Mutating a minibinder against an ABC transporter ATP-binding protein

The target is an ABC transporter ATP-binding protein from Alphaproteobacteria.

Target sequence: MAGEHNLTRSSSSSATLPDTVILSVENLDVCFAPDAANPVRAVKNVSLQISHGETLALVGESGSGKSVTAMTIMRLTEFDGARITGGRILMRMKDHSIVDLTKLSDKRIEALRGFELSIVFQDPMSSLNPVFTVADQIMEAVIRHQKKTAREARQIALNVLKLVRVPDAERRLDQYPHQLSGGMRQRVMIAMALACRPSLMILDEPTTALDVTIQAQILDLVRALQREIGMAVLFITHDMGVVAEIADRVCVMLKGEIVETGPVHDIFNNPKHRYTRALISAVPRLGSMADKQGPEKFPLLVYEEEQALTGAAQ

Starting binder sequence: MKRKFKFKSYEEALEAIIELLKRAQKYEEKILKSNNPKNRRKYDELMSDLDEAIKIARKFYDEER

Predicted complex (target, then binder):
Amino acid sequence: MAGEHNLTRSSSSSATLPDTVILSVENLDVCFAPDAANPVRAVKNVSLQISHGETLALVGESGSGKSVTAMTIMRLTEFDGARITGGRILMRMKDHSIVDLTKLSDKRIEALRGFELSIVFQDPMSSLNPVFTVADQIMEAVIRHQKKTAREARQIALNVLKLVRVPDAERRLDQYPHQLSGGMRQRVMIAMALACRPSLMILDEPTTALDVTIQAQILDLVRALQREIGMAVLFITHDMGVVAEIADRVCVMLKGEIVETGPVHDIFNNPKHRYTRALISAVPRLGSMADKQGPEKFPLLVYEEEQALTGAAQ
Amino acid sequence: MKRKFKFKSYEEALEAIIELLKRAQKYEEKILKSNNPKNRRKYDELMSDLDEAIKIARKFYDEER
Repeated sequence: MAGEHNLTRSSSSSATLPDTVILSVENLDVCFAPDAANPVRAVKNVSLQISHGETLALVGESGSGKSVTAMTIMRLTEFDGARITGGRILMRMKDHSIVDLTKLSDKRIEALRGFELSIVFQDPMSSLNPVFTVADQIMEAVIRHQKKTAREARQIALNVLKLVRVPDAERRLDQYPHQLSGGMRQRVMIAMALACRPSLMILDEPTTALDVTIQAQILDLVRALQREIGMAVLFITHDMGVVAEIADRVCVMLKGEIVETGPVHDIFNNPKHRYTRALISAVPRLGSMADKQGPEKFPLLVYEEEQALTGAAQ
Repeated sequence: MKRKFKFKSYEEALEAIIELLKRAQKYEEKILKSNNPKNRRKYDELMSDLDEAIKIARKFYDEER
């Protein structure tokens, strides 16, 4: 049988996207246990787009639907009893074809994971297989998707470990995940996600479990990778300080819906939704425009009181 | 501890590895909060146990393939 075949030629030609758009989530609905007495609508009519070379931050507190949205783009929520009940997810492939990810067979989406799109999960211990070395895991993706020899795949794994700034990368290739520090495990997860140079990388709370110094290093790394590779990035976090450091645009999610979206500077300088303002006020200081001129009232009680009275005092 | 592992299958070894990883994570957190050298020593013992358990799991995995 001939090598790389035209197996994908005929199935993805019917949809279009603007030339700069890599991913378009359109009116997505996702429901857990949809046939049960109390189904859970985790994602409700969500639409977002990510362009080539753009970092979109998807933000909200736990339960907002942000991780479910990410997992649904990867077609991974199905394993937890979720169903896509509406909408579509269009993605531009490396060969420039446009594919609706919601309509792919299990085999076809499996072929795309790690090659066209990839995800970095929050917990390295749940993402890295503890009985395989770093090399085993990176090489598996390379060999599977790119038809490389083991020698070629090991060289790619070495190069990607250097790309994510792992010191002594040659030796680290032969280590197991538990032999790495937490920051190194995070870098290895990013390396695995980058190994086949995907068009879209999703980072699901990648710095939440890290201390401040290592968080800063990972954020610097992601910024550098974004500039070097130019891929589309979906960055999921609840930390608005992280958003200020990494995002071009922001989508704010609450209870399964997007309640506000816009360029990062507009979100921080002119937040419109009450929830967005609350998220920003919980970040004391620092990265935002700190033009506060006077002493501030206690925001919790005064805020509720002002909302109830509306137009009382200012 | 690692010298006393008597796993009878890959699955049994994997379950033990997962439990050891959970314990190691807890001690890693304790080390960040405290300078108690007993926490570091226990962490190092868990890492040694993981090395041994993983070697045994790999032997089962390789023999089954």

All structures and binding outcomes described here are computed predictions, and none comes from an assay.

Q: In trial 1, what does Ala57Arg do in the binder's second helix?

A: It ranks lower than the starting design, which remains the parent sequence. Ala57 only grazes the target's Val131, and with arginine there the binder has no reliable modelled placement. A long, charged side chain is probably hard to fit beside this nonpolar residue, where alanine takes up little room.

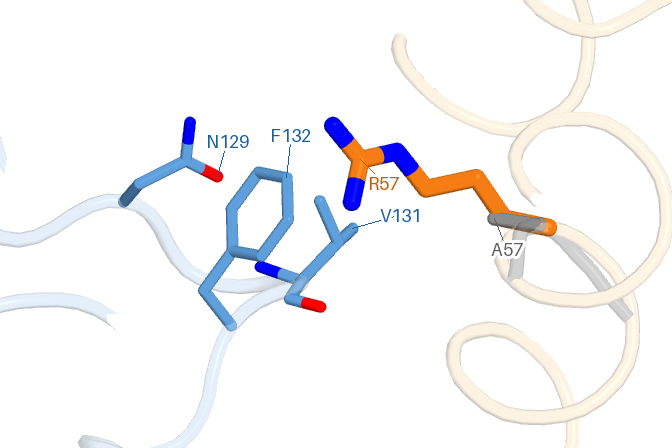
Ala57Arg, laid onto the earlier design's pose near the target's Asn129, Val131 and Phe132, with the old side chain gray, the new one orange and target residues blue. Here and below, any dashes link polar atoms that lie close in one sampled model; some don't hold up in repeat predictions, and the text doesn't count them.

Q: How does Leu50Lys, also in the second helix, fare in trial 2?

A: The mutation is predicted to diminish binding and is not kept. Leu50 rests against the target's His178, whereas the lysine variant cannot be positioned with confidence. Leucine offers the histidine ring a branched, nonpolar surface. Lysine likely covers the ring less well and brings a charge that prefers to stay in water.

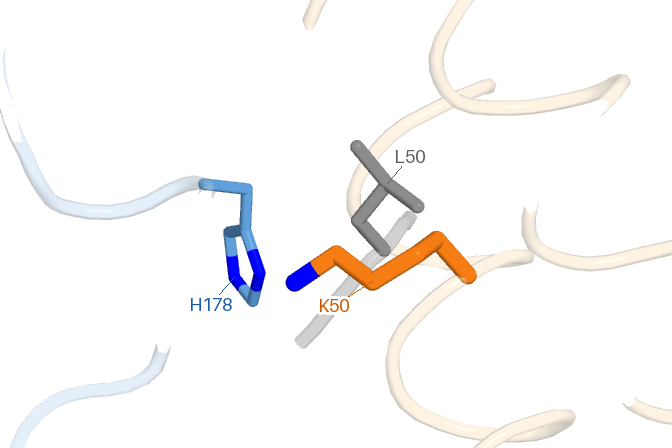
Leu50Lys beside the target's His178.

Q: Trial 3 combines Ser9Asn, in a binder loop, with Met47Gln, in the second helix. What follows?

A: The modelled interaction gets stronger, and this variant becomes the parent sequence. Met47 lies against the target's His178. Gln47 keeps that packing and adds a hydrogen bond to the histidine's backbone, as its amide tip is well suited to do. Elsewhere, the binder's Glu28 gains a hydrogen bond to the backbone of the target's Gly182.

Neither serine nor asparagine at position 9 makes lasting contact with the target. Gln47 is therefore the likelier source of the gain, although the two mutations are not tested separately.

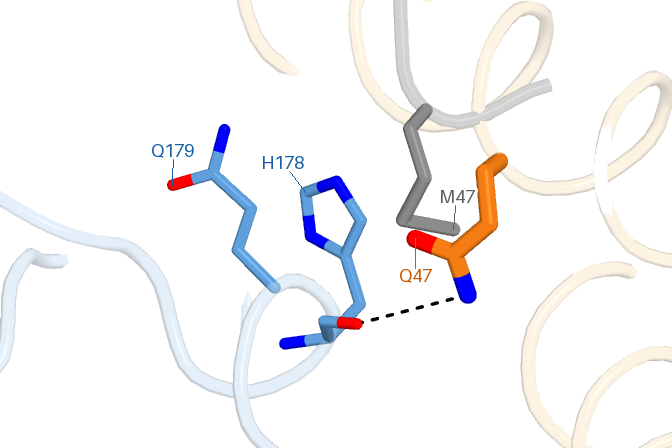
Met47Gln with the target's His178 and Gln179.

Q: What happens in trial 4, which pairs Lys26Arg in the first helix with Leu50Arg in the second?

A: The pair ranks far lower than the parent sequence and is discarded. No dependable arrangement of the complex emerges. Lys26 has no regular partner on the target, while Leu50 packs against the target's His178. Suspicion falls on Arg50 because, like the lysine in trial 2, it replaces a nonpolar contact with a long, positive side chain. This trial alone cannot divide the blame.

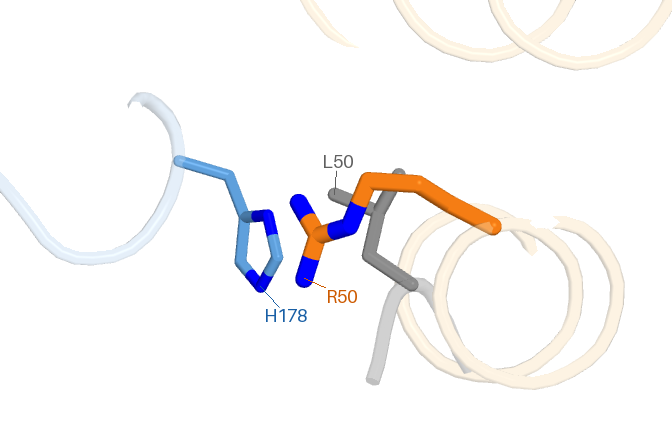
Leu50Arg next to the target's His178.

Q: Trial 5 introduces Lys33Phe in the first helix and Asp51Glu in the second. How does the binder respond?

A: The combination is predicted to be highly damaging, so the parent sequence stands. In the parent, Asp51 hydrogen-bonds to the target's His178 and Lys33 makes no consistent target contact. The variant's position on the target is uncertain.

Glutamate keeps the negative charge but is one carbon longer, which may carry the carboxylate past the spot where it can make that bond. Phenylalanine in place of a lysine could also disturb the binder, so neither mutation can be singled out.

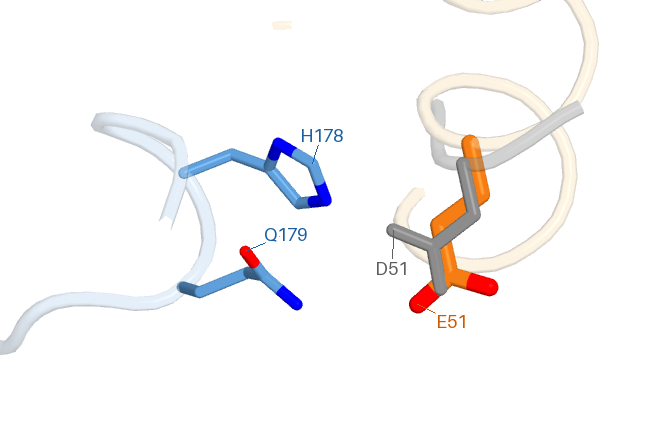
Asp51Glu with the target's His178 and Gln179.

Q: What is the effect of Asp51Leu alone in trial 6?

A: The modelled interaction gets weaker, and Asp51 is retained. Leucine cannot make the aspartate's hydrogen bond to the target's His178, and it leans on the target's Tyr176 instead. Other binder contacts shift too. Gln47 gains a hydrogen bond to His178 and Arg58 forms a salt bridge with the target's Asp136, while Glu28 loses its bond to the Gly182 backbone.

The new contacts apparently do not make up for the lost ones. Leucine is fairly close to aspartate in shape, which suggests that the polar group matters here.

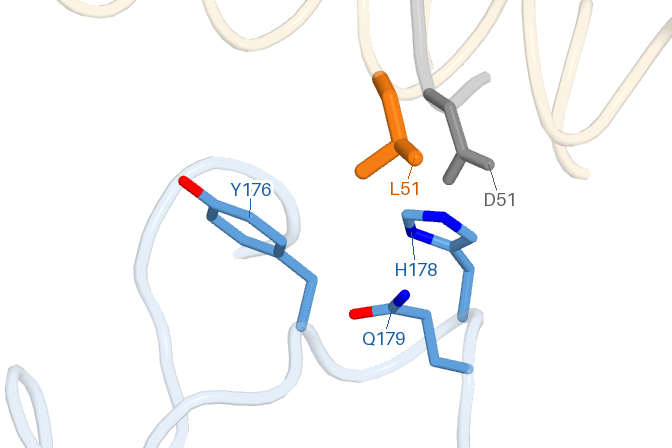
Asp51Leu among the target's Tyr176, His178 and Gln179.

Q: Trial 7 tests Asp51Trp at the same position. Where does it rank?

A: It ranks much lower than the parent sequence and is dropped. Aspartate reaches the target's His178 with a compact carboxylate, but the tryptophan variant yields no trustworthy model of the complex. The large ring system removes that carboxylate and probably crowds the neighbouring target surface as well, which would explain a heavier penalty than with leucine.

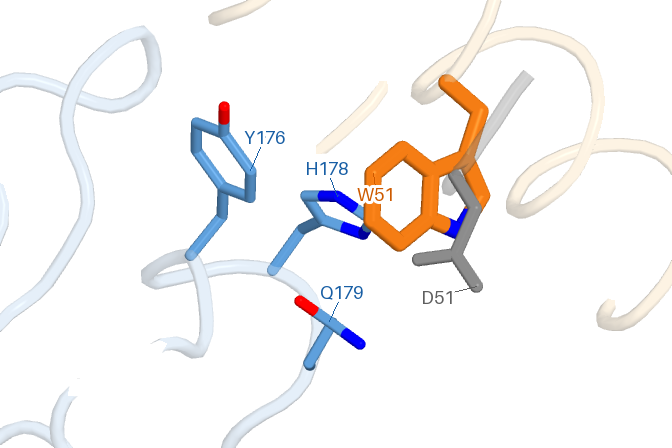
Asp51Trp with the target's Tyr176, His178 and Gln179.

Q: What comes of placing serine in both helices in trial 8, with Glu28Ser and Asp51Ser?

A: This is predicted to be strongly deleterious, and neither mutation is carried forward. In the parent sequence, Glu28 forms a salt bridge with the target's Arg185 and a hydrogen bond to the Gly182 backbone, while Asp51 bonds to the target's His178. With both replaced, the binder finds no convincing position.

Serine is polar, but it is uncharged and probably too short to reach the same partners. Two polar anchors go at once, so the share of each in the loss is unknown.

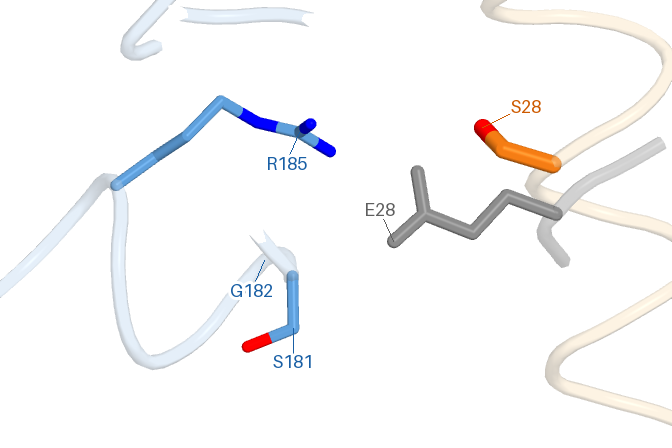
Glu28Ser, laid onto the earlier design's pose, with the target's Ser181, Gly182 and Arg185.

Q: In trial 9, how does Leu14Pro in the first helix affect the design?

A: Predicted binding is greatly diminished, and the mutation is rejected. Leu14 only brushes the target's Pro130 and Val131, yet the proline variant has no well-defined placement. So slight a contact hardly explains so large a loss. The likelier cause lies within the binder: proline lacks the backbone NH needed for helical hydrogen bonding and may distort the helix that presents Ile17, Leu21 and Glu28.

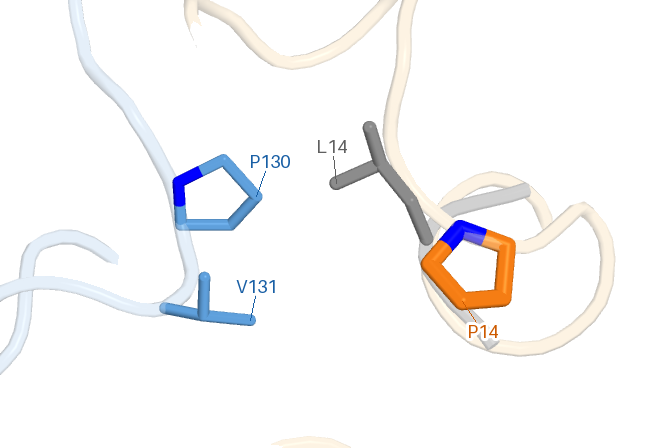
Leu14Pro near the target's Pro130 and Val131.

Q: Trial 10 makes two mutations in the first helix, Lys26Arg and Glu29Lys. What is the result?

A: The pair is predicted to be neutral, and the parent sequence stays as it is. Neither position has a persistent target contact before or after, which plausibly explains why even a charge reversal at 29 makes little difference. Since Arg26 is tolerated here, the case against Arg50 in trial 4 grows.

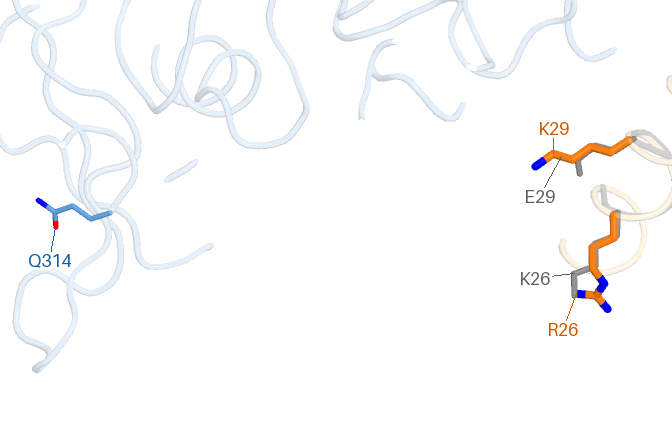
Lys26Arg and Glu29Lys, with the target's Gln314.

Q: What does Gln25Leu, in the first helix, bring in trial 11?

A: It is predicted to boost binding and joins Asn9 and Gln47 in the parent sequence. Gln25 has no stable contact with the target, whereas Leu25 settles against the target's Met125. Methionine's flexible, nonpolar side chain is a natural partner for leucine. The gain probably comes from extending the hydrophobic surface that the binder's Leu21 already lays against Met125 and Pro130, one helical turn away.

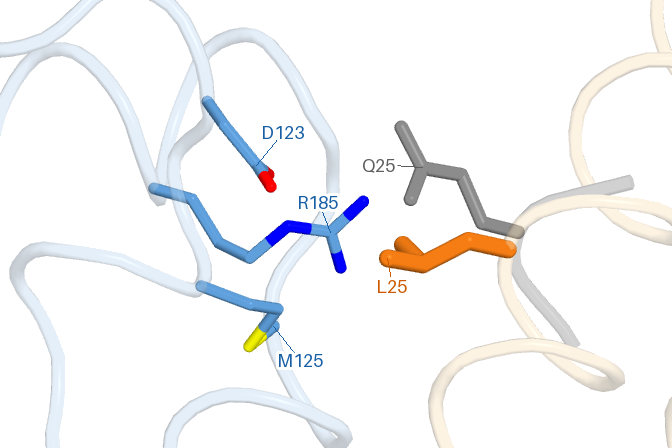
Gln25Leu with the target's Asp123, Met125 and Arg185.

Q: How do Arg58Tyr and Tyr61Thr, toward the end of the second helix, perform in trial 12?

A: The modelled interaction becomes much weaker, so both original residues stay. Arg58 lies along the target's Val131 and Phe132, and Tyr61 also rests on Phe132. The double mutant cannot be placed reliably.

Threonine offers far less surface to Phe132 than a tyrosine ring does. At 58, a rigid ring may not follow the path of the flexible arginine, and it cannot form the salt bridge to the target's Asp136 seen in some models. Either mutation, or both, could be responsible.

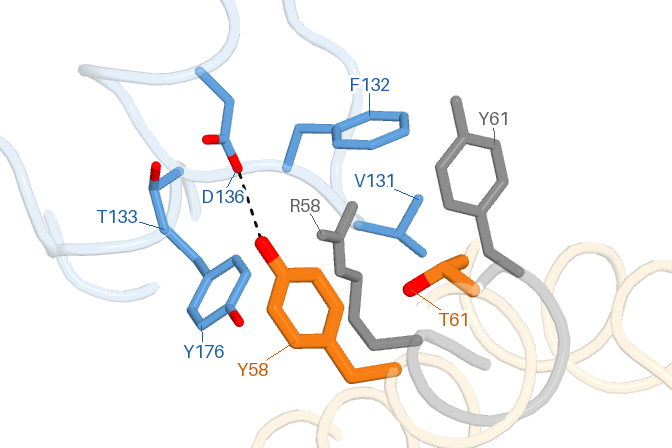
Arg58Tyr and Tyr61Thr with the target's Val131, Phe132, Thr133, Asp136 and Tyr176.

Q: Trial 13 puts Leu21Phe into the first helix. What changes?

A: The mutation is predicted to be advantageous and is adopted into the parent sequence. Leu21 packs against the target's Met125 and Pro130. Phe21 keeps those contacts and also reaches the target's Pro177 and His178. Nearby, the binder's Ile17 picks up the target's Val131, and Leu25 extends to the target's Pro124.

The broader aromatic side chain seems to fill space that leucine leaves open, linking separate stretches of the target chain. Flat aromatic faces also tend to pack well against proline and histidine rings.

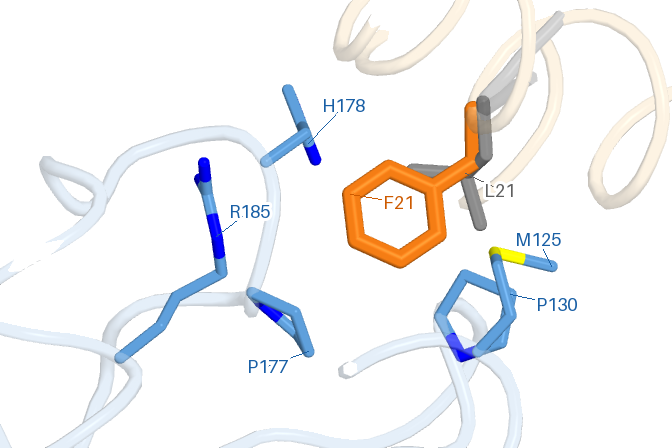
Leu21Phe, with the old binder laid onto the new pose, among the target's Met125, Pro130, Pro177, His178 and Arg185.

Q: What does Leu14His do in the first helix in trial 14?

A: It ranks about level with the parent sequence, so Leu14 is kept. Leucine here just skims the target's Asn129 and Val131. Histidine sits more fully against Val131, but that brings no clear predicted benefit. That histidine is tolerated supports the inference that proline's cost in trial 9 comes from the backbone and not from losing leucine's contacts.

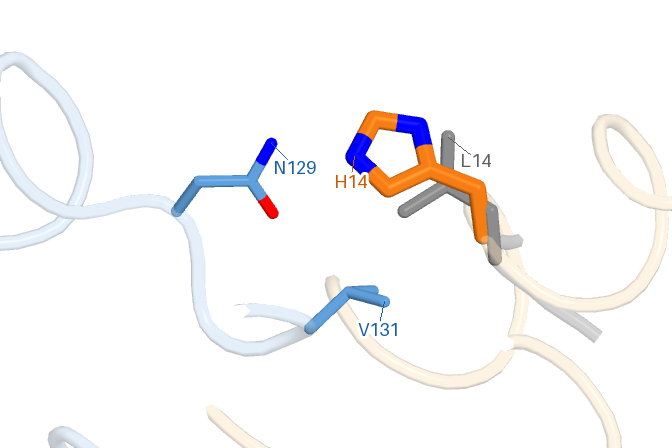
Leu14His near the target's Asn129 and Val131.

The best design overall is the one from trial 13. It carries Ser9Asn, Leu21Phe, Gln25Leu and Met47Gln, ranks far higher than the starting design, and has a confidently predicted interface.

Final binder sequence: MKRKFKFKNYEEALEAIIELFKRALKYEEKILKSNNPKNRRKYDELQSDLDEAIKIARKFYDEER

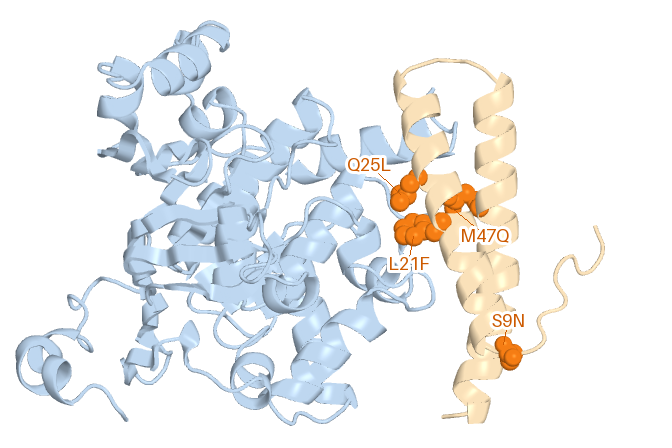
The whole final complex, with the target pale blue, the binder pale orange and the side chains that differ from the start as orange spheres.

For this target, the predictions favor a nonpolar face on the binder's first helix. Ile17 covers the target's Pro130 and Val131, Ile18 meets Met125, and Leu25 covers Pro124 and Met125. An aromatic residue at 21 spans Met125, Pro130, Pro177 and His178. Beside this face, Glu28 supplies an acidic partner for the target's Arg185, bonds to the Gly182 backbone and touches Leu309.

On the second helix, the predictions favor surrounding the target's His178 with an amide at 47, a nonpolar leucine at 50 and a short acid at 51, which also bonds to Gln179. Ile54 rests on the target's Val131 and Tyr176. Arg58 packs along Val131 and Phe132, bonds to the Val131 backbone and pairs with Asp136, while Tyr61 gives Phe132 an aromatic neighbour.

The models disfavor positive side chains at binder positions 50 and 57, replacement of Asp51, and proline at 14. They also disfavor the paired mutations tried at 28 and 51 and at 58 and 61. Positions 26 and 29, which make no lasting target contact, appear to allow more freedom.